The target is large ribosomal subunit protein uL29 from the Terrabacteria group.

Target sequence: MKYTDIKAMSDEELSKKLEEGRAELFNLRFQMATSQLDNTARVKTVKRDIARVQTEMRSRQIAAESAADQK

Starting minibinder: SREERKERLKRELISLQKELQKIVKSGDVEELLKLAEKVVDVAEEMGDGEAKRSVKSAAAAVRKTGSKVDIVKLQVALYKSLGLLYMKVRAQ

All structures and outcomes here come from a prediction model rather than measurement, and real binding may differ.

## Mutant 1: Y79L

The first edit put leucine in place of Tyr79 on the binder's fourth helix. The model could not place the starting design reliably on the target, so the tyrosine had no known partners. Predicted binding was weaker, though the mutant's placement was also uncertain and no contacts could explain the difference.

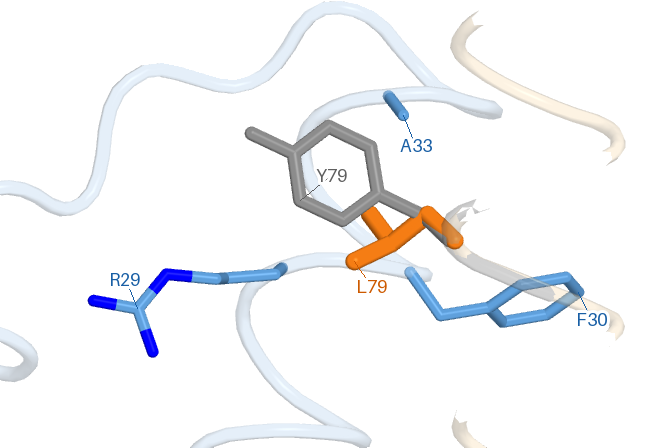
Y79L near target Arg29, Phe30 and Ala33, with the old binder overlaid on the new pose, the old side chain gray, the new one orange and target residues blue. Only one of the repeated predictions is pictured each time, with dashes for its possible hydrogen bonds; the text counts only contacts that most of the models share.

## Mutant 2: L13F

Leu13, on the binder's first helix and likewise without defined partners, became phenylalanine. This was predicted to impair binding. With neither version docked convincingly, the comparison was tentative and the cause unclear.

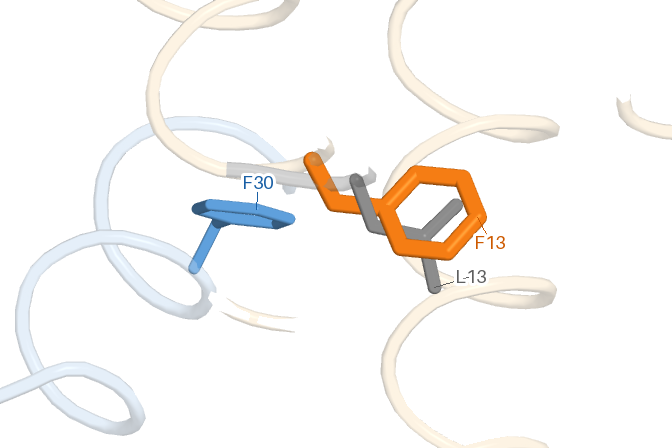
L13F beside target Phe30.

## Mutant 3: K80G

This edit removed the side chain of Lys80 on the fourth helix, whose contacts were also unknown. The mutant was less likely to bind, by the model, and again had no dependable pose. Glycine tends to destabilize helices, which may have contributed.

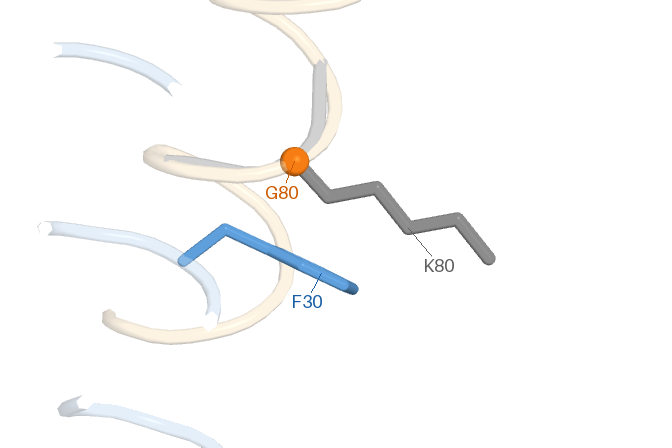
K80G near target Phe30, with the old binder overlaid on the new pose.

## Mutant 4: G83L

Gly83, one turn further along and with no established contacts, became leucine. The edit was predicted to strengthen binding greatly. The binder now took a defined position, with Leu83 nestled against target Phe26, Arg29 and Phe30. Leucine probably supplied a hydrophobic anchor for the two aromatic rings while also steadying the helix. G83L was carried forward in the best design so far.

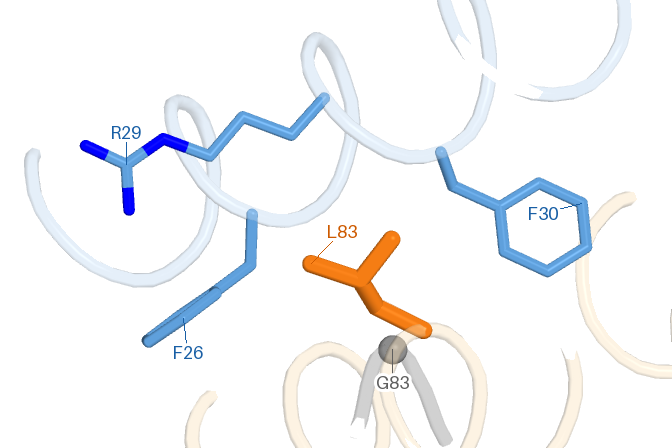
G83L with target Phe26, Arg29 and Phe30.

## Mutant 5: L13Q

Binder Leu13, which only grazed target Phe30, was changed to glutamine. Predicted binding was much weaker, and the model could no longer settle on a pose. So light a contact hardly explained the loss. Leucine may instead have supported the binder's own helical packing, a job poorly suited to a polar side chain.

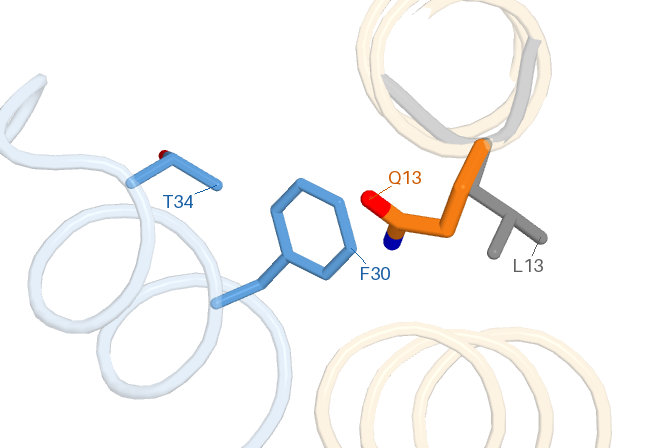
L13Q near target Phe30 and Thr34, with the mutant overlaid on the earlier design's pose.

## Mutant 6: R90W

Arg90, near the end of the fourth helix, formed a hydrogen bond to the backbone of target Ala33. With tryptophan there, the design was predicted to bind more weakly. Trp90 made no lasting contact with the target, suggesting that a bulky ring had nowhere useful to sit at this edge.

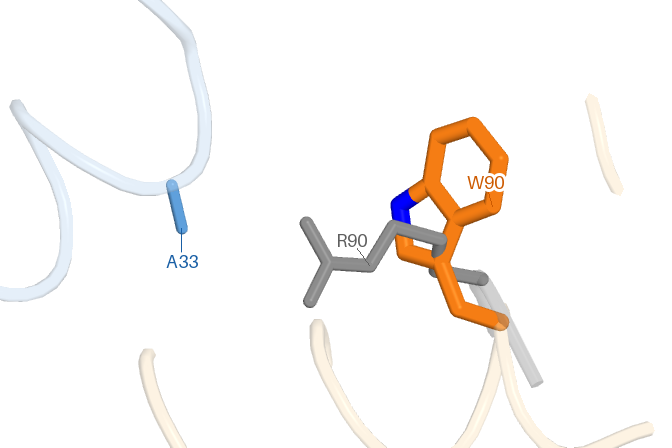
R90W beside target Ala33.

## Mutant 7: V76I

Val76 on the fourth helix lay against target Glu19, Ala23 and Phe26, and isoleucine enlarged it by a single carbon. This was predicted to impair binding severely. Ile76 kept the same partners, but binder Val72 lost touch with target Glu20. The extra bulk may have wedged the helices apart where they had fitted closely.

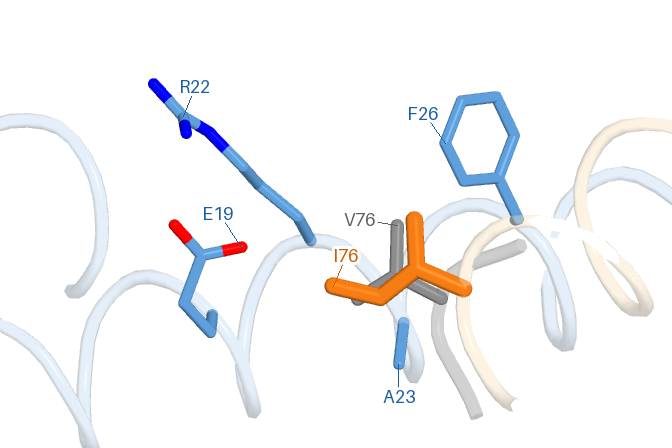
V76I among target Glu19, Arg22, Ala23 and Phe26.

## Mutant 8: Q17F

Gln17 on the first helix hydrogen-bonded to target Asn27 and rested against Phe30. Replacing it with phenylalanine was predicted to weaken binding.

Phe17 touched Asn27, Phe30 and Gln31 but could not form the hydrogen bond. Binder Gln21 gave up its bond to target Gln31 and went from simply touching Asn27 to bonding with it, while binder Val69 reached target Lys16. The added contacts apparently did not compensate for placing a nonpolar ring against the Asn27 amide.

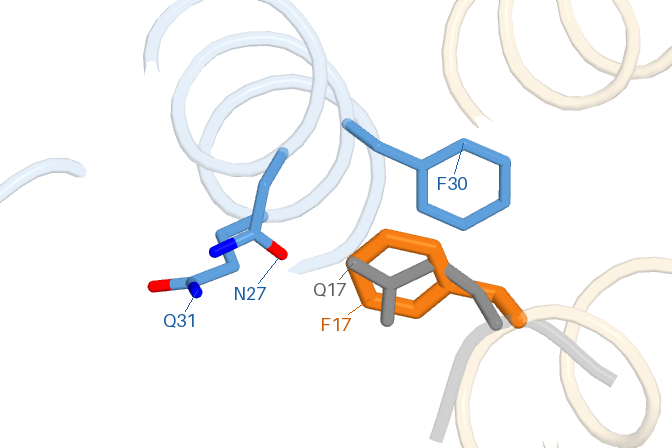
Q17F with target Asn27, Phe30 and Gln31.

## Mutant 9: Q17H

The same glutamine, with its bond to Asn27 and contact with Phe30, was next changed to histidine. This mutant was predicted to bind more tightly.

His17 preserved both interactions, and binder Gln21 again moved its hydrogen bond from Gln31 to Asn27. Since that shift also occurred with phenylalanine, the likelier advantage was histidine's combination of a flat ring for Phe30 and a polar nitrogen for Asn27. Q17H joined G83L in the best design so far.

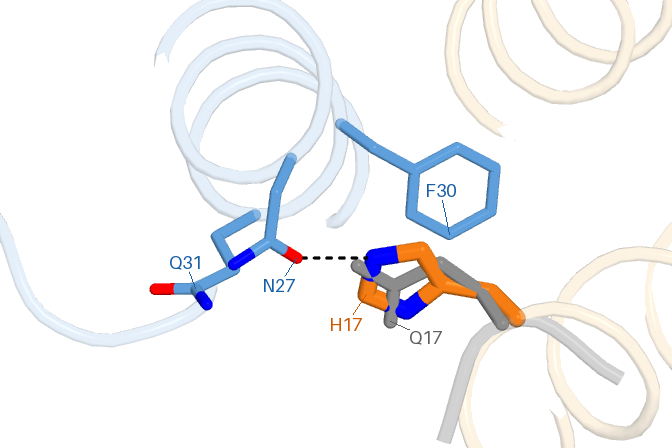
Q17H with target Asn27, Phe30 and Gln31.

## Mutant 10: L83S

Serine replaced Leu83, which sat against target Phe26, Arg29 and Phe30. The design became far less likely to bind, by the model. Ser83 only brushed those residues. Like the original glycine, it was probably too small to cover the aromatic patch, and its hydroxyl was a poor match for that surface.

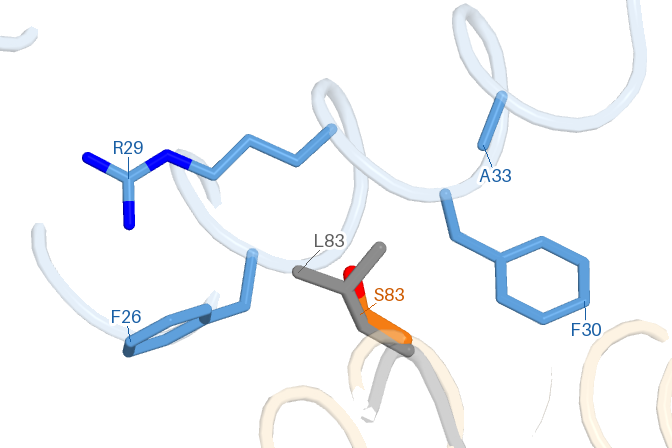
L83S with target Phe26, Arg29, Phe30 and Ala33.

## Mutant 11: Y79F

Binder Tyr79 now contacted target Ala23, Phe26 and Asn27, and this edit took away its hydroxyl. Predicted binding was essentially unchanged, so the edit was not kept. Phe79 met the same residues, suggesting that the hydroxyl added little.

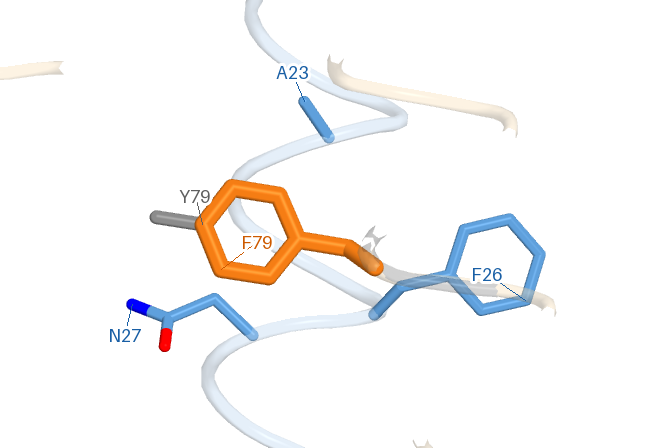
Y79F with target Ala23, Phe26 and Asn27.

## Mutant 12: V76I

Isoleucine was tried again at position 76, now with His17 present and the valine touching target Glu19, Arg22, Ala23 and Phe26. It was predicted to weaken binding sharply. Ile76 retained those neighbors, but this time binder Lys73 lost contact with target Glu19. The loss of a nearby contact in both backgrounds supported the idea that this site had no spare room.

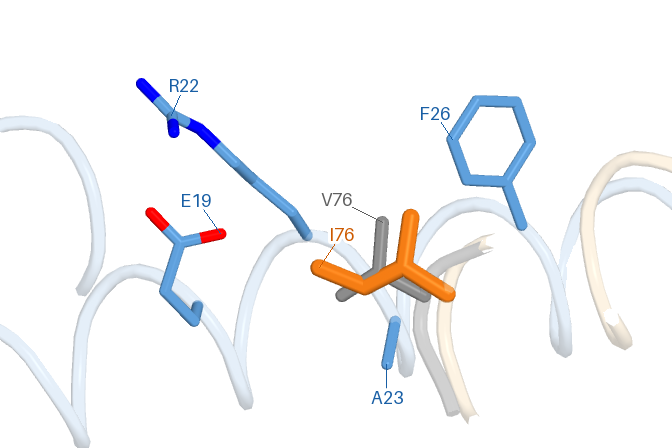
V76I among target Glu19, Arg22, Ala23 and Phe26.

## Mutant 13: R90E

Changing Arg90, the hydrogen-bond donor to target Ala33, into glutamate reversed its charge. The mutant was about as likely to bind, by the model, and was not retained. Glu90 had no persistent target contact, so the bond seemed dispensable. The earlier tryptophan penalty therefore probably came from its bulk or hydrophobicity.

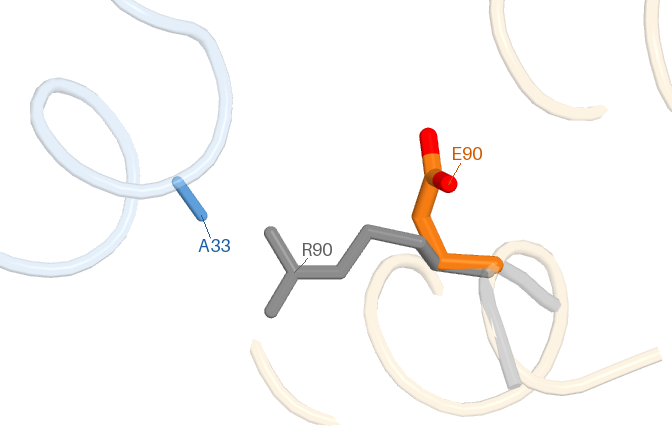
R90E beside target Ala33.

## Mutant 14: Q21R

Gln21 on the first helix, hydrogen-bonded to target Asn27, became arginine. Predicted binding stayed about the same, and glutamine remained. Arg21 leaned against Asn27 without the bond, which may have mattered little while His17 was available to bond to the same residue.

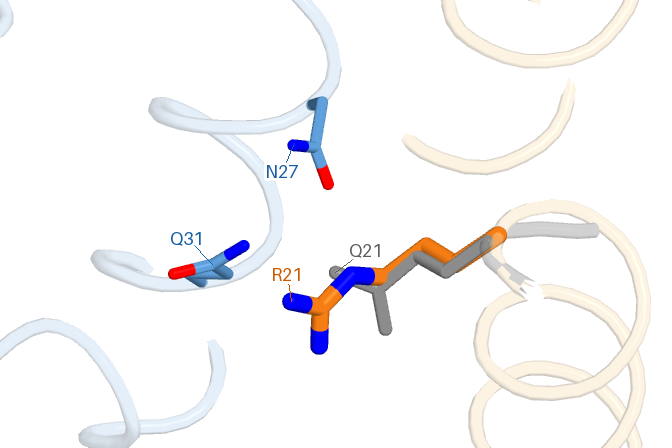
Q21R with target Asn27 and Gln31.

## Mutant 15: L83M

Methionine was substituted for Leu83, the binder's contact with target Phe26, Arg29 and Phe30. The mutant was predicted to bind more weakly. Met83 still reached Phe26 and Arg29 but missed Phe30. Its hydrophobicity probably made it less costly than serine, while its flexible, unbranched chain fitted less well than leucine.

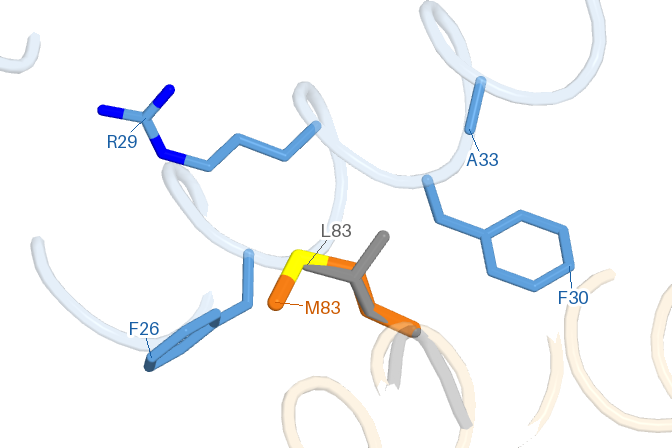
L83M with target Phe26, Arg29, Phe30 and Ala33.

## Mutant 16: Y79L

The first edit was repeated in the best design so far, where Tyr79 lay against target Ala23, Phe26 and Asn27. This time it was predicted to leave binding about unchanged, and it was not adopted. Leu79 kept those contacts, although binder Gln21 lost its bond to Asn27. A sizable hydrophobic group seemed sufficient in this pose, and the earlier drop had come from two uncertainly placed designs.

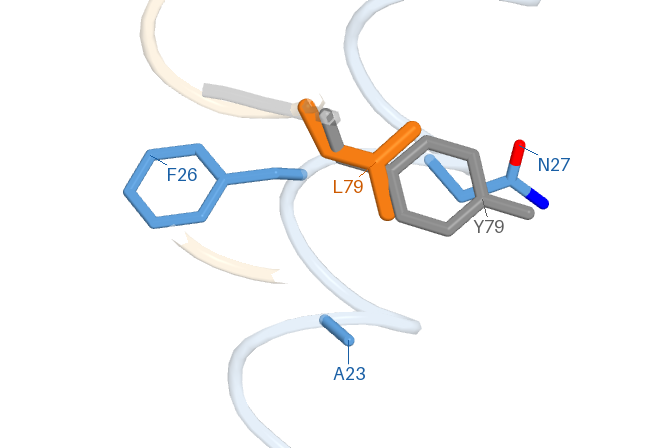
Y79L with target Ala23, Phe26 and Asn27.

## Mutant 17: Q75N

Gln75 on the fourth helix, in only faint contact with target Ala23, was shortened to asparagine. This made no real difference to predicted binding and was not carried forward. Asn75 also just skimmed Ala23, consistent with a position on the fringe of the interface.

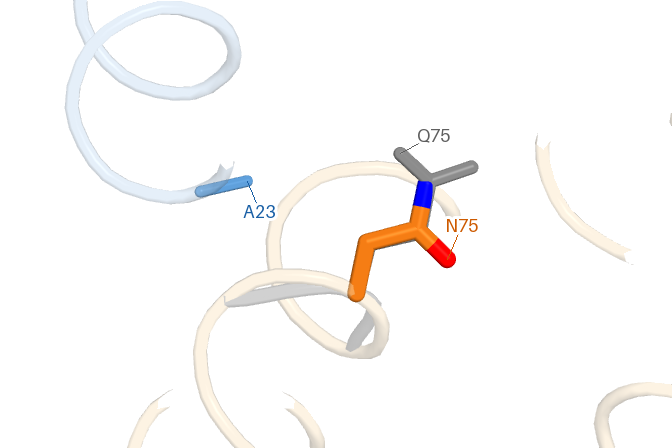
Q75N beside target Ala23.

## Mutant 18: Y86W

Tyr86 on the fourth helix covered target Phe30, Ala33 and Thr34. With tryptophan in its place, the design was predicted to bind about as tightly, so tyrosine stayed. Trp86 met Phe30 and Thr34 but not Ala33. Binder Ile14 also lost Thr34, and Arg90 lost its backbone bond. Either those outer contacts were minor or the larger ring made up for them.

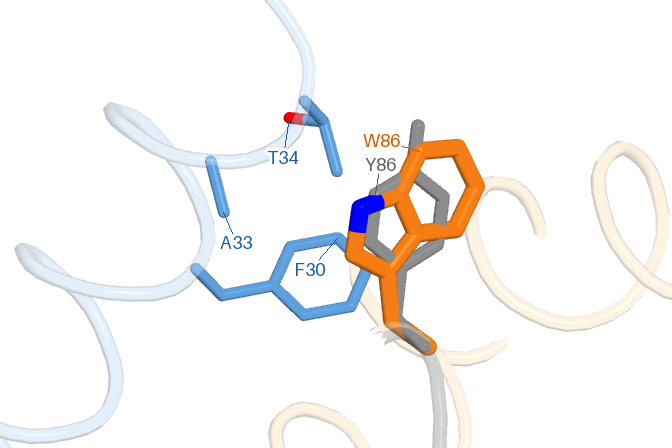
Y86W with target Phe30, Ala33 and Thr34.

## Mutant 19: R90K

Lysine replaced Arg90, keeping a positive charge where arginine had bonded to the backbone of target Ala33. Predicted binding held steady, and the edit was not kept. Lys90 made only glancing contact with Ala33, again suggesting that the hydrogen bond counted for little.

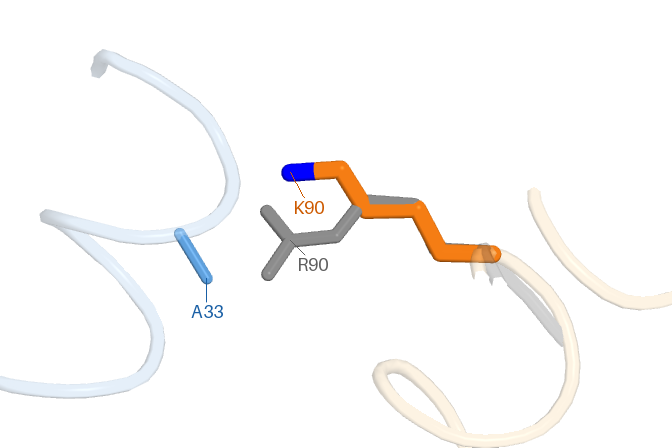
R90K beside target Ala33.

## What the predictions favor

The best design overall was mutant 9, carrying Q17H+G83L. It had a confidently modelled interface and was predicted to bind far more tightly than the starting design.

Final sequence: SREERKERLKRELISLHKELQKIVKSGDVEELLKLAEKVVDVAEEMGDGEAKRSVKSAAAAVRKTGSKVDIVKLQVALYKSLLLLYMKVRAQ

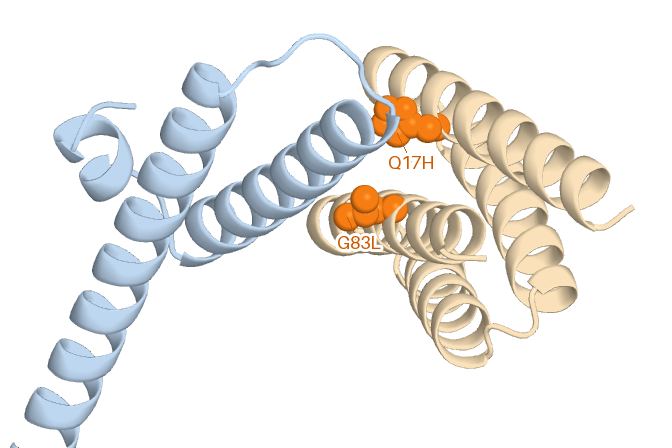
The final complex, with the target pale blue, the binder pale orange and the side chains changed by Q17H+G83L as orange spheres.

The predictions favored covering the target's helical face from Lys16 to Thr34, especially Phe26 and Phe30. Binder position 83 needed a well-fitting hydrophobic side chain against those rings, with leucine preferred over methionine and far preferred over glycine or serine. Position 76, over target Ala23, favored valine and left no apparent room for isoleucine. Position 17 did best with histidine, which could both hydrogen-bond to target Asn27 and lie against Phe30.

Once the pose was established, binder position 79 accepted tyrosine, phenylalanine or leucine, and position 86 accepted tyrosine or tryptophan. Positions 21, 75 and 90 tolerated the polar or charged replacements tried. Binder Ile14 and Leu82 also touched target Phe30, Lys80 touched Phe26, and Lys68, Val69, Val72 and Lys73 covered the stretch from Lys16 to Glu20, but none of these was varied in the docked design.

The changes to avoid, by the model, were a small side chain at 83, extra bulk at 76, a purely nonpolar ring at 17, tryptophan at 90, and replacing Leu13, particularly with polar glutamine.